# Changing a nanobody's loops against a peptidoglycan recognition protein

The starting design is a 122-residue nanobody that sits against loops and a helical patch of a Clostridioides peptidoglycan recognition protein family member, possibly one domain of it.

Target sequence: MVDIIKMLTKKKCYPNKNNAKFIVIHETDNEDKGADAKRHAQALNNGNLEASVHYYVDDKVIYQTLDHKDGAWAVGKSYGTALVAGVTNYNSINIEICVNRDGNYTKARQNAIDLTRKLMKDLNISADKVIRHYDAKKNIVLVRCLIIQNYG

Starting nanobody: QVQLQESGGGLVQAGDSLRLSCTTSGSTSRIRSRGWFRQAPGEEREFGASIHRDGFINYADSVKGRFTISRDNAKNTVYLQMNSLKAEDTAVYYCAARERGGGLTAESYDYWGQGTQVTVSS

Structure prediction before any mutation:
């Protein structure tokens, strides 16, 4: 598994409000060249993003941006996942796969899978609690996210 | 149809600050990024800064640390705060917008404002 680098922030989070029972996998809405995991982690730390996650994953590296005990700004009606039963910002670990055009998406996705397996073991989360955020076309306020079934 | 209107340009002294504004009107739901380019006399348009719809920001190395891009989504407005201005910052500054993912080049941008002149005297 590629390296996990910590760049933790208290911006855009619910401090100490998370009891992780789910892992939610998202994709960034940013295909721009250079929009990799490091650059997203930096943007979140600078307060420049409208949402947050625990992890950004690209084809070369993983950045952890929130402590697991902190809730992210990642799910709910404002973030396109309000209809997933039982999943909240207070009970999930949120992983975001970078889709930058200069990255290898297939490898980035595999790195996210590897991270997810590690977190399932570390946090005792079963495969049926791994949720993929999929939004086939929608976009208004939220980044396009992909809900991928059969992640287990 | 997307329209961009810049404001805030002018004549300032080296070391001064200036804030540019760009208001977007029309059918904006498909806009992915907005940004600022500049063009000095005899040169091509140069990328300055951009902000993606998700809040992700890019700066050109020449302005990093001195310029700050920000936005007010309720007003459909993007700002460029320019601090510690230098004579070499003299240019026409253009607001631009694009609907799809792209690079940091003018060719990636679909909509352009008319430009606002910024002149930095020494």
């Amino acid at each position: 598994m590629v390296d996990i680098i910590k760049m933790l922030t208290k911006k855009k989070c619910y401090p100490n409000k998370n009891n992780a029972k789910f892992i939610v996998i998202h994709e960034t809405d940013n295909e721009d060249k250079g929009a990799d995991a490091k650059r997203h982690a930096q943007a979140l730390n600078n307060g420049n993003l409208e949402a947050s996650v625990h992890y950004y994953v690209d084809d070369k590296v993983i950045y952890q941006t929130l402590d697991h005990k902190d809730g992210a700004w990642a799910v709910g009606k404002s973030y396109g996942t309000a209809l997933v039963a039982g999943v909240t910002n207070y009970n999930s670990i949120n992983i975001e796969i970078c889709v930058n055009r200069d990255g290898n998406y297939t490898k980035a996705r595999q790195n996210a899978i590897d991270l997810t397996r590690k977190l399932m073991k570390d946090l005792n989360i079963s495969a049926d609690k791994v949720i993929r955020h999929y939004d086939a076309k929608k976009n208004i306020v939220l980044v396009r996210c992909l809900i991928i079934q059969n992640y287990g | 149809q997307v329209q961009l209107q810049e404001s805030g340009g002018g004549l300032v002294q080296a070391g001064d600050s200036l804030r540019l504004s760009c208001t977007t009107s029309g059918s904006t739901s498909r806009i992915r990024s907005r940004g600022w380019f500049r063009q000095a006399p005899g040169e091509e348009r140069e990328f300055g800064a951009s902000i993606h719809r998700d809040g992700f920001i890019n700066y050109a190395d020449s302005v990093k640390g001195r310029f700050t891009i920000s936005r007010d989504n309720a007003k459909n407005t993007v700002y460029l705060q320019m601090n510690s201005l230098k004579a070499e910052d003299t240019a026409v500054y253009y607001c631009a917008a694009r609907e799809r993912g792209g690079g940091l080049t003018a060719e990636s941008y679909d909509y352009w404002g008319q430009g606002t002149q910024v002149t930095v005297s020494s």

All structures and binding effects here are computed predictions, not experimental findings. Numbering runs sequentially along each chain, without an antibody scheme.

The binder's Arg32 (CDR1) and Arg53 (CDR2) form salt bridges with target Asp29, its Arg98 (CDR3) with Asp32, and its framework Arg71 with Glu50. Binder Phe56 rests against target Ala35, Arg39 and His40. Each candidate modifies the baseline, the best design so far.

## 1. p.His52Phe

This CDR2 change is predicted to be damaging. Binder His52 lies against target Asp29 and Asn30 and hydrogen-bonds to the Asp29 backbone. Phenylalanine cannot make that bond, which may matter in this setting, and the candidate has no reliable placement.

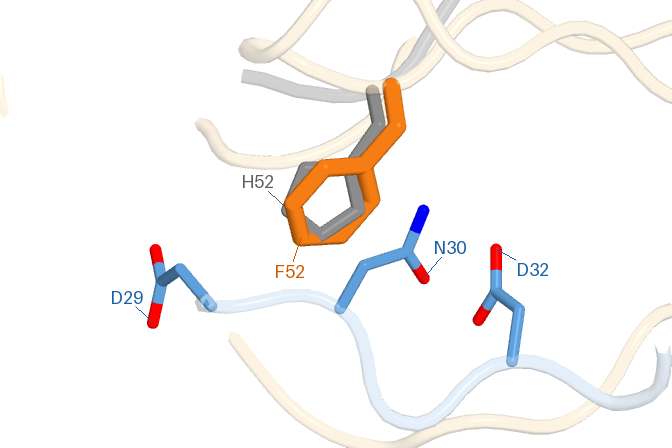
The p.His52Phe change near target Asp29, Asn30 and Asp32, with the old side chain gray, the new one orange and target residues blue. Only one of the repeated predictions is pictured each time, with dashes for its possible hydrogen bonds; the text follows the consensus of the predictions, so the two can differ.

## 2. p.Asp54Arg, p.Gly101Arg and p.Gly102Tyr

The combination is predicted to be damaging. In CDR2, binder Asp54 pairs backbones with target Glu50, while the two CDR3 glycines make little contact. Three larger side chains may crowd the site, but the pose is uncertain and no single change can be blamed.

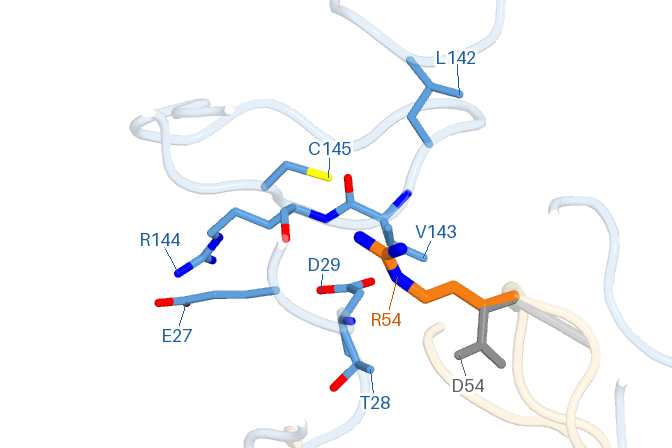
The p.Asp54Arg change, overlaid on the baseline pose, near target Asp29 and Arg144.

## 3. p.Arg53Gly

A damaging effect is predicted. Glycine removes a CDR2 salt bridge to target Asp29 and adds backbone flexibility. Either could explain why no dependable pose emerges.

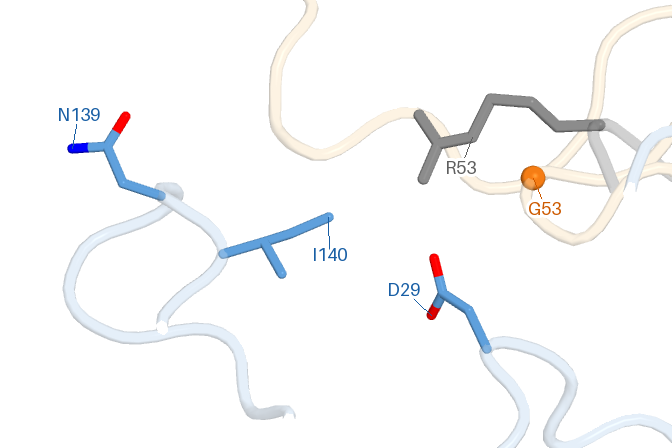
The p.Arg53Gly change near target Asp29, Asn139 and Ile140.

## 4. p.Ser33Phe and p.Arg98Phe

Together these are predicted to be damaging. Binder Ser33, in CDR1, has no lasting contact, whereas Arg98 pairs with target Asp32. The candidate's position is unresolved, and losing that charge pair is a plausible cause, though not an isolated one.

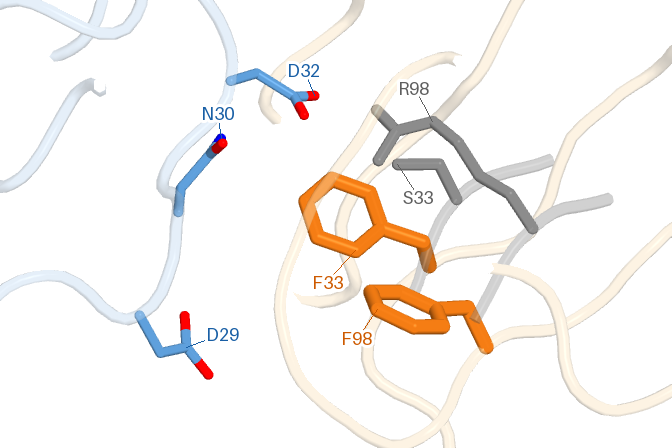
The p.Ser33Phe and p.Arg98Phe changes near target Asp29, Asn30 and Asp32.

## 5. p.Ile57Phe

This CDR2 change is expected to be damaging. Binder Ile57 hydrogen-bonds to target Arg39 through its backbone, which phenylalanine could also do. Contacts therefore do not explain the uncertain pose, although a rigid ring may fit poorly.

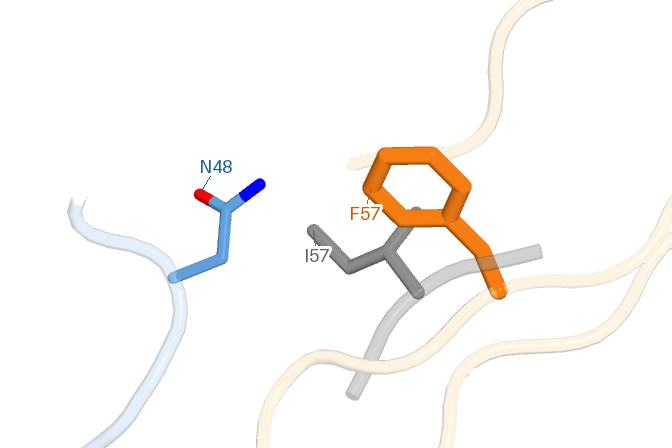
The p.Ile57Phe change beside target Asn48.

## 6. p.Asp54Asn

The change is predicted to be advantageous and enters the baseline. Binder Asn54 keeps the backbone pairing with target Glu50, so the gain may come from removing a negative charge near an acidic surface while preserving shape.

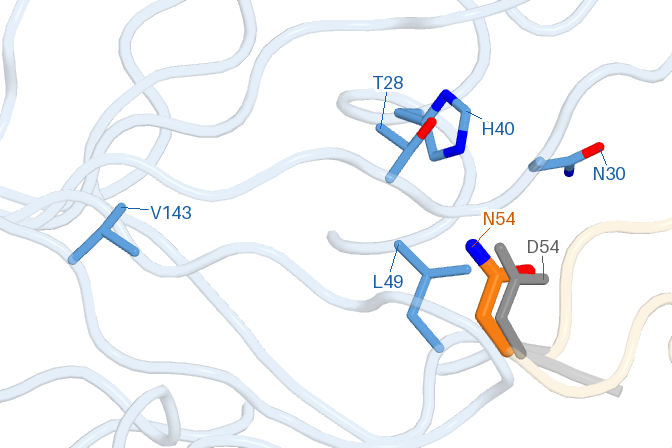
The p.Asp54Asn change near target Asn30, His40 and Leu49.

## 7. p.His52Phe, p.Gly103Asp and p.Leu104Phe

This trio is predicted to be advantageous, and all three changes carry forward. Binder Phe52 gives up the histidine's hydrogen bond but lies against target Asp29 and Asn30. In CDR3, Phe104 meets target Asp32, where leucine had no stable contact, and Asp103 grazes the positively charged Lys33 and Arg101.

Phe52 alone was damaging in candidate 1, so its effect may depend on context, or its companions may outweigh it.

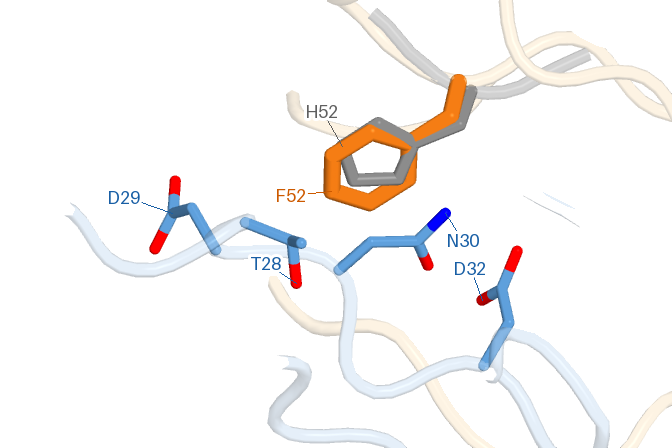
The p.His52Phe change near target Thr28, Asp29, Asn30 and Asp32.

## 8. p.Gly102Asp

The prediction is strongly damaging. Binder Gly102 now uses its backbone to hydrogen-bond with target Asp32 and Lys33. So close an approach may leave little room for a side chain, particularly an acidic one, and the candidate finds no convincing pose.

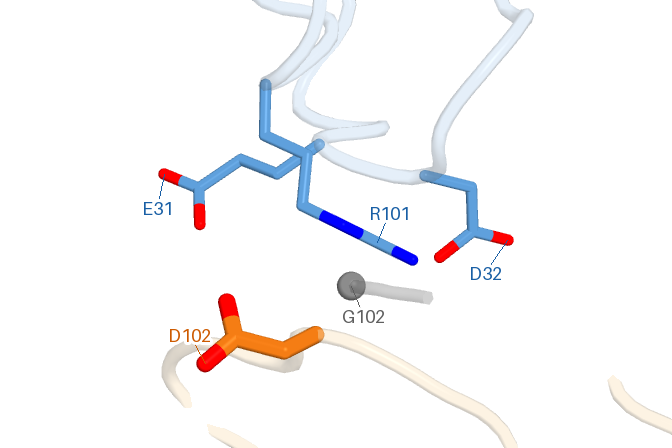
The p.Gly102Asp change near target Glu31, Asp32 and Arg101.

## 9. p.Asp103Gly

This reversion is predicted to be severely damaging. Binder Asp103 only brushes target Lys33 and Arg101, yet without it the placement becomes unreliable. Aspartate may supply charge attraction or steady a glycine-rich loop, so sparse contact need not mean a dispensable residue.

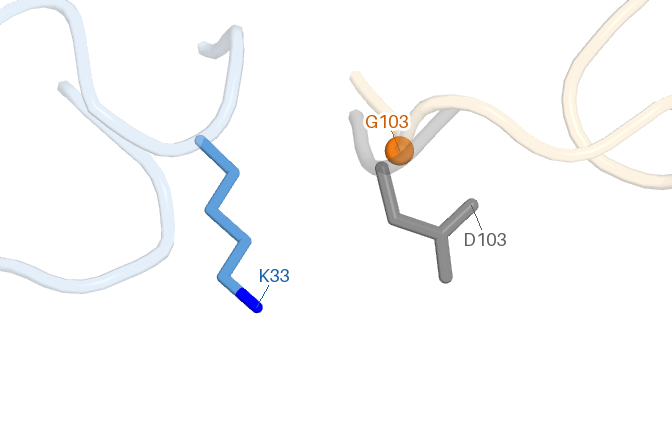
The p.Asp103Gly change, overlaid on the baseline pose, beside target Lys33.

## 10. p.Phe52Leu, p.Ile57Asp and p.Gly102Val

The set is predicted to be damaging. Binder Leu52 keeps contact with target Asn30 but loses Asp29. Asp57 exchanges the backbone bond to target Arg39 for bonds to Asn46 and Asn48, and Val102 meets target Arg101 instead of Asp32 and Lys33. Further contacts appear with target Ala43 and Asn48, but apparently do not compensate.

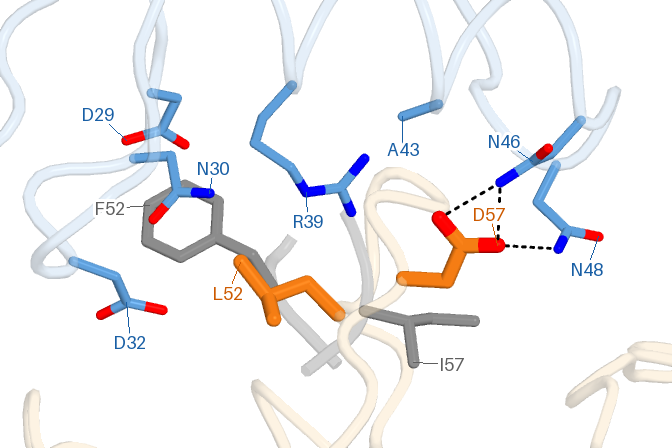
The p.Ile57Asp and p.Phe52Leu changes near target Asn30, Arg39, Asn46 and Asn48.

## 11. p.Gly102Tyr, p.Asp103Ser and p.Phe104Leu

These changes are predicted to be highly damaging, and no trustworthy pose remains. They replace the binder glycine that bonds to target Asp32 and Lys33, the charge near Arg101 and the ring against Asp32. Any of these losses could contribute.

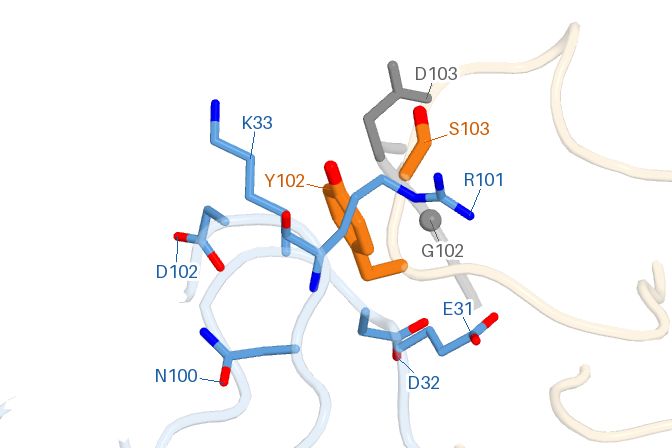
The p.Gly102Tyr and p.Asp103Ser changes, overlaid on the baseline pose, near target Asp32, Lys33 and Arg101.

## 12. p.Gly55Arg, p.Asp103Phe and p.Phe104Trp

A strongly damaging effect is predicted, and the nanobody docks differently. Binder position 55, in CDR2, moves from skimming target Asn48 and Leu49 to skimming Ser78. Phe103 lies on target Asp29 and Asn30, while Trp104 reaches Ala35, Arg39, His40 and Ala43. CDR3 thus occupies CDR2's former surface, in an apparently poorer arrangement.

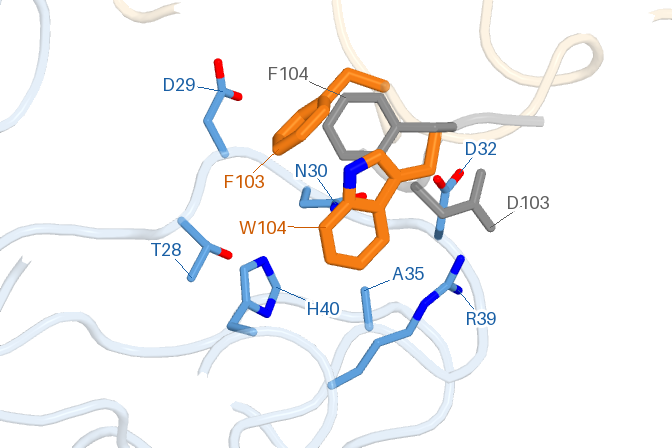
The p.Phe104Trp and p.Asp103Phe changes near target Asp29, Asn30, Arg39 and His40, with the old binder overlaid on the new pose.

## 13. p.Ile57Met and p.Ser108Glu

The pair is predicted to be advantageous and joins the baseline. Binder Met57 retains the backbone bond to target Arg39. In CDR3, Glu108 forms a salt bridge with target Arg101, where serine had no persistent contact. That bridge is a plausible source of the gain, but neither change is tested alone.

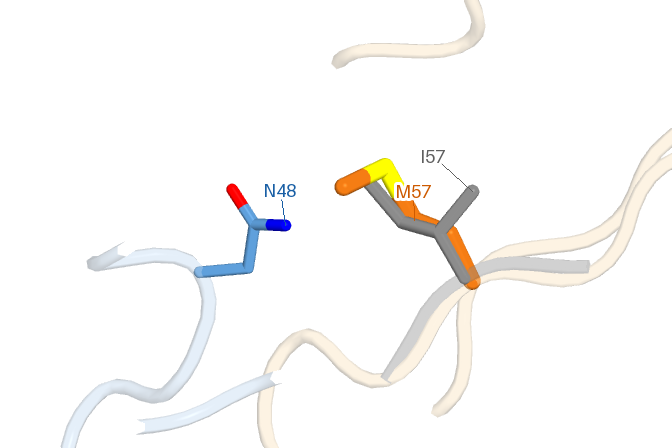
The p.Ile57Met change beside target Asn48.

## 14. p.Arg98Trp and p.Phe104Tyr

Jointly these are predicted to be very damaging. Binder Trp98 touches and hydrogen-bonds to target Asp32 but cannot form a salt bridge. Tyr104 keeps the ring's contacts and adds a bond to the target Lys33 backbone. Binder Arg32 replaces Arg100 in pairing with target Glu31, and binder Asn58 loses its bond to Asp32. The new bonds seem a poor substitute for the old ones.

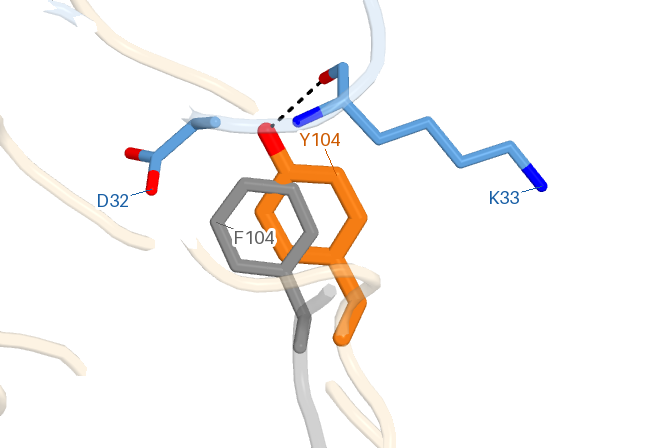
The p.Phe104Tyr change beside target Asp32 and Lys33.

## 15. p.Arg98His

On its own, this change is predicted to be severely damaging. Histidine, shorter and mostly neutral, makes no sustained target contact. The bridge to target Asp32 disappears, as does binder Arg100's bridge to Glu31, suggesting that Arg98 helps position its loop.

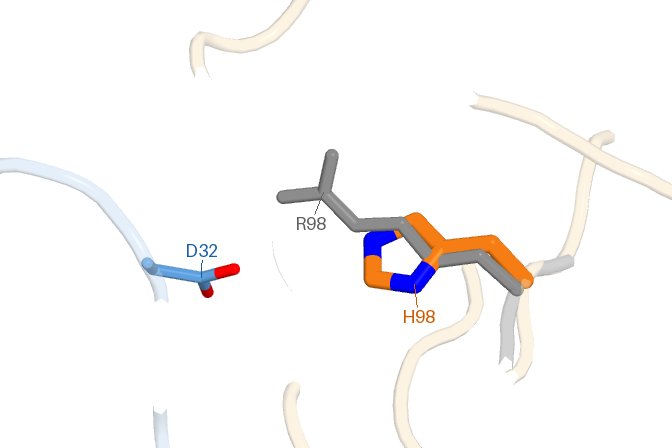
The p.Arg98His change beside target Asp32.

## 16. p.Arg98Asn

The predicted effect is strongly damaging, and the pose is unresolved. Asparagine can hydrogen-bond but lacks arginine's reach and charge. Every replacement tried here fits the inference that target Asp32 favors a long, positive partner.

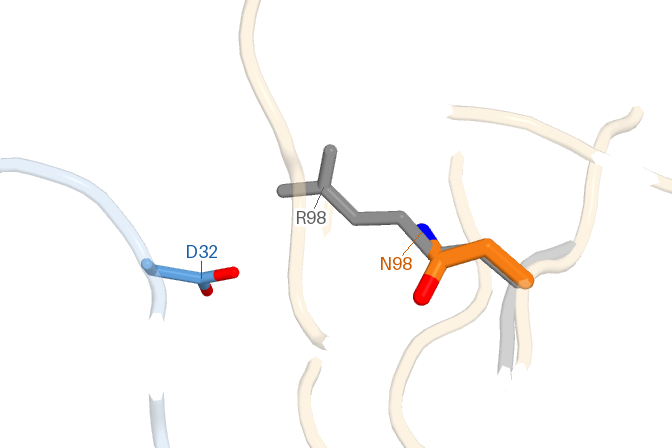
The p.Arg98Asn change, overlaid on the baseline pose, beside target Asp32.

## 17. p.Phe56Leu

This CDR2 change is predicted to be advantageous and is kept. Leucine covers the same target residues, Ala35, Arg39 and His40, and binder Asn54 gains a hydrogen bond to His40. The smaller side chain may let the loop seat better, even though binder Arg53 loses its bridge to target Asp29 and Asn58 its bond to Asp32.

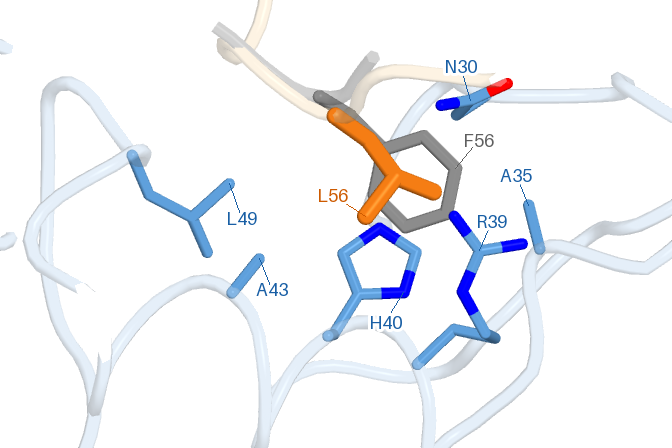
The p.Phe56Leu change near target Ala35, Arg39, His40 and Ala43.

## 18. p.Leu56Asp, p.Gly101Tyr and p.Glu108Tyr

The combination is predicted to be highly damaging and yields no credible pose. It puts a charge at the binder's hydrophobic contact with target Ala35, Arg39 and His40, adds bulk where binder Gly101 skims Glu31 and Asp32, and removes the Glu108 bridge to target Arg101. Their separate effects are unknown.

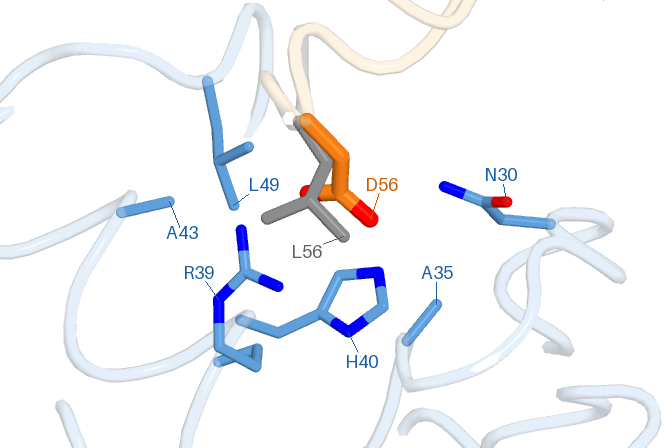
The p.Leu56Asp change, overlaid on the baseline pose, near target Ala35, Arg39 and His40.

## What the predictions favor

Candidate 17 is the best design overall, predicted to be far better than the start, with a confidently modelled interface. It carries p.His52Phe, p.Asp54Asn, p.Phe56Leu, p.Ile57Met, p.Gly103Asp, p.Leu104Phe and p.Ser108Glu.

Final nanobody: QVQLQESGGGLVQAGDSLRLSCTTSGSTSRIRSRGWFRQAPGEEREFGASIFRNGLMNYADSVKGRFTISRDNAKNTVYLQMNSLKAEDTAVYYCAARERGGDFTAEEYDYWGQGTQVTVSS

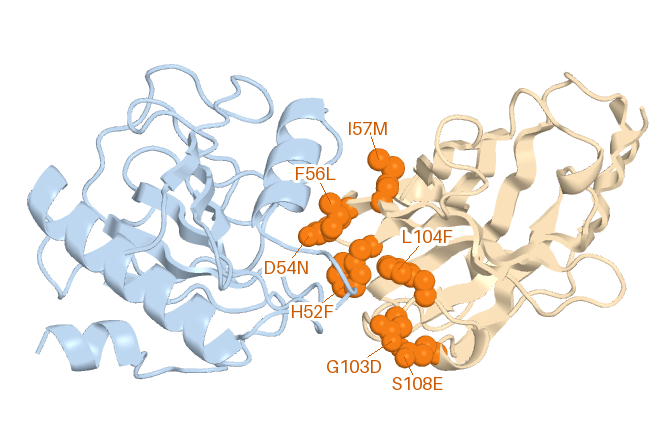
The whole final complex, with the target pale blue, the binder pale orange and side chains that differ from the start as orange spheres.

The predictions favor matching the target's charges locally. Binder Arg98 pairs with target Asp32, Arg32 with Asp29, and Arg71 with Glu50, although the latter two arginines are never varied. Binder Asp103 and Glu108 both form salt bridges with target Arg101.

In CDR2, they favor neutral Asn54, which bonds to target Asn30, His40 and Glu50, and moderately sized, hydrophobic Leu56 against Ala35, Arg39 and His40. Binder Met57 and Asn58 hydrogen-bond to target Arg39. The rings of binder Phe52 and Phe104 cover the target's Asp29, Asn30 and Asp32, though their support comes only from combined changes. Binder position 102 is best left as glycine, its backbone bonded to target Asp32 and Lys33.

The clearest things to avoid in the binder are replacing Arg98, giving position 102 a side chain and reverting Asp103. Glycine at 53 and phenylalanine at 57 are also disfavored, and new contacts are no assurance of improvement when they displace existing ones.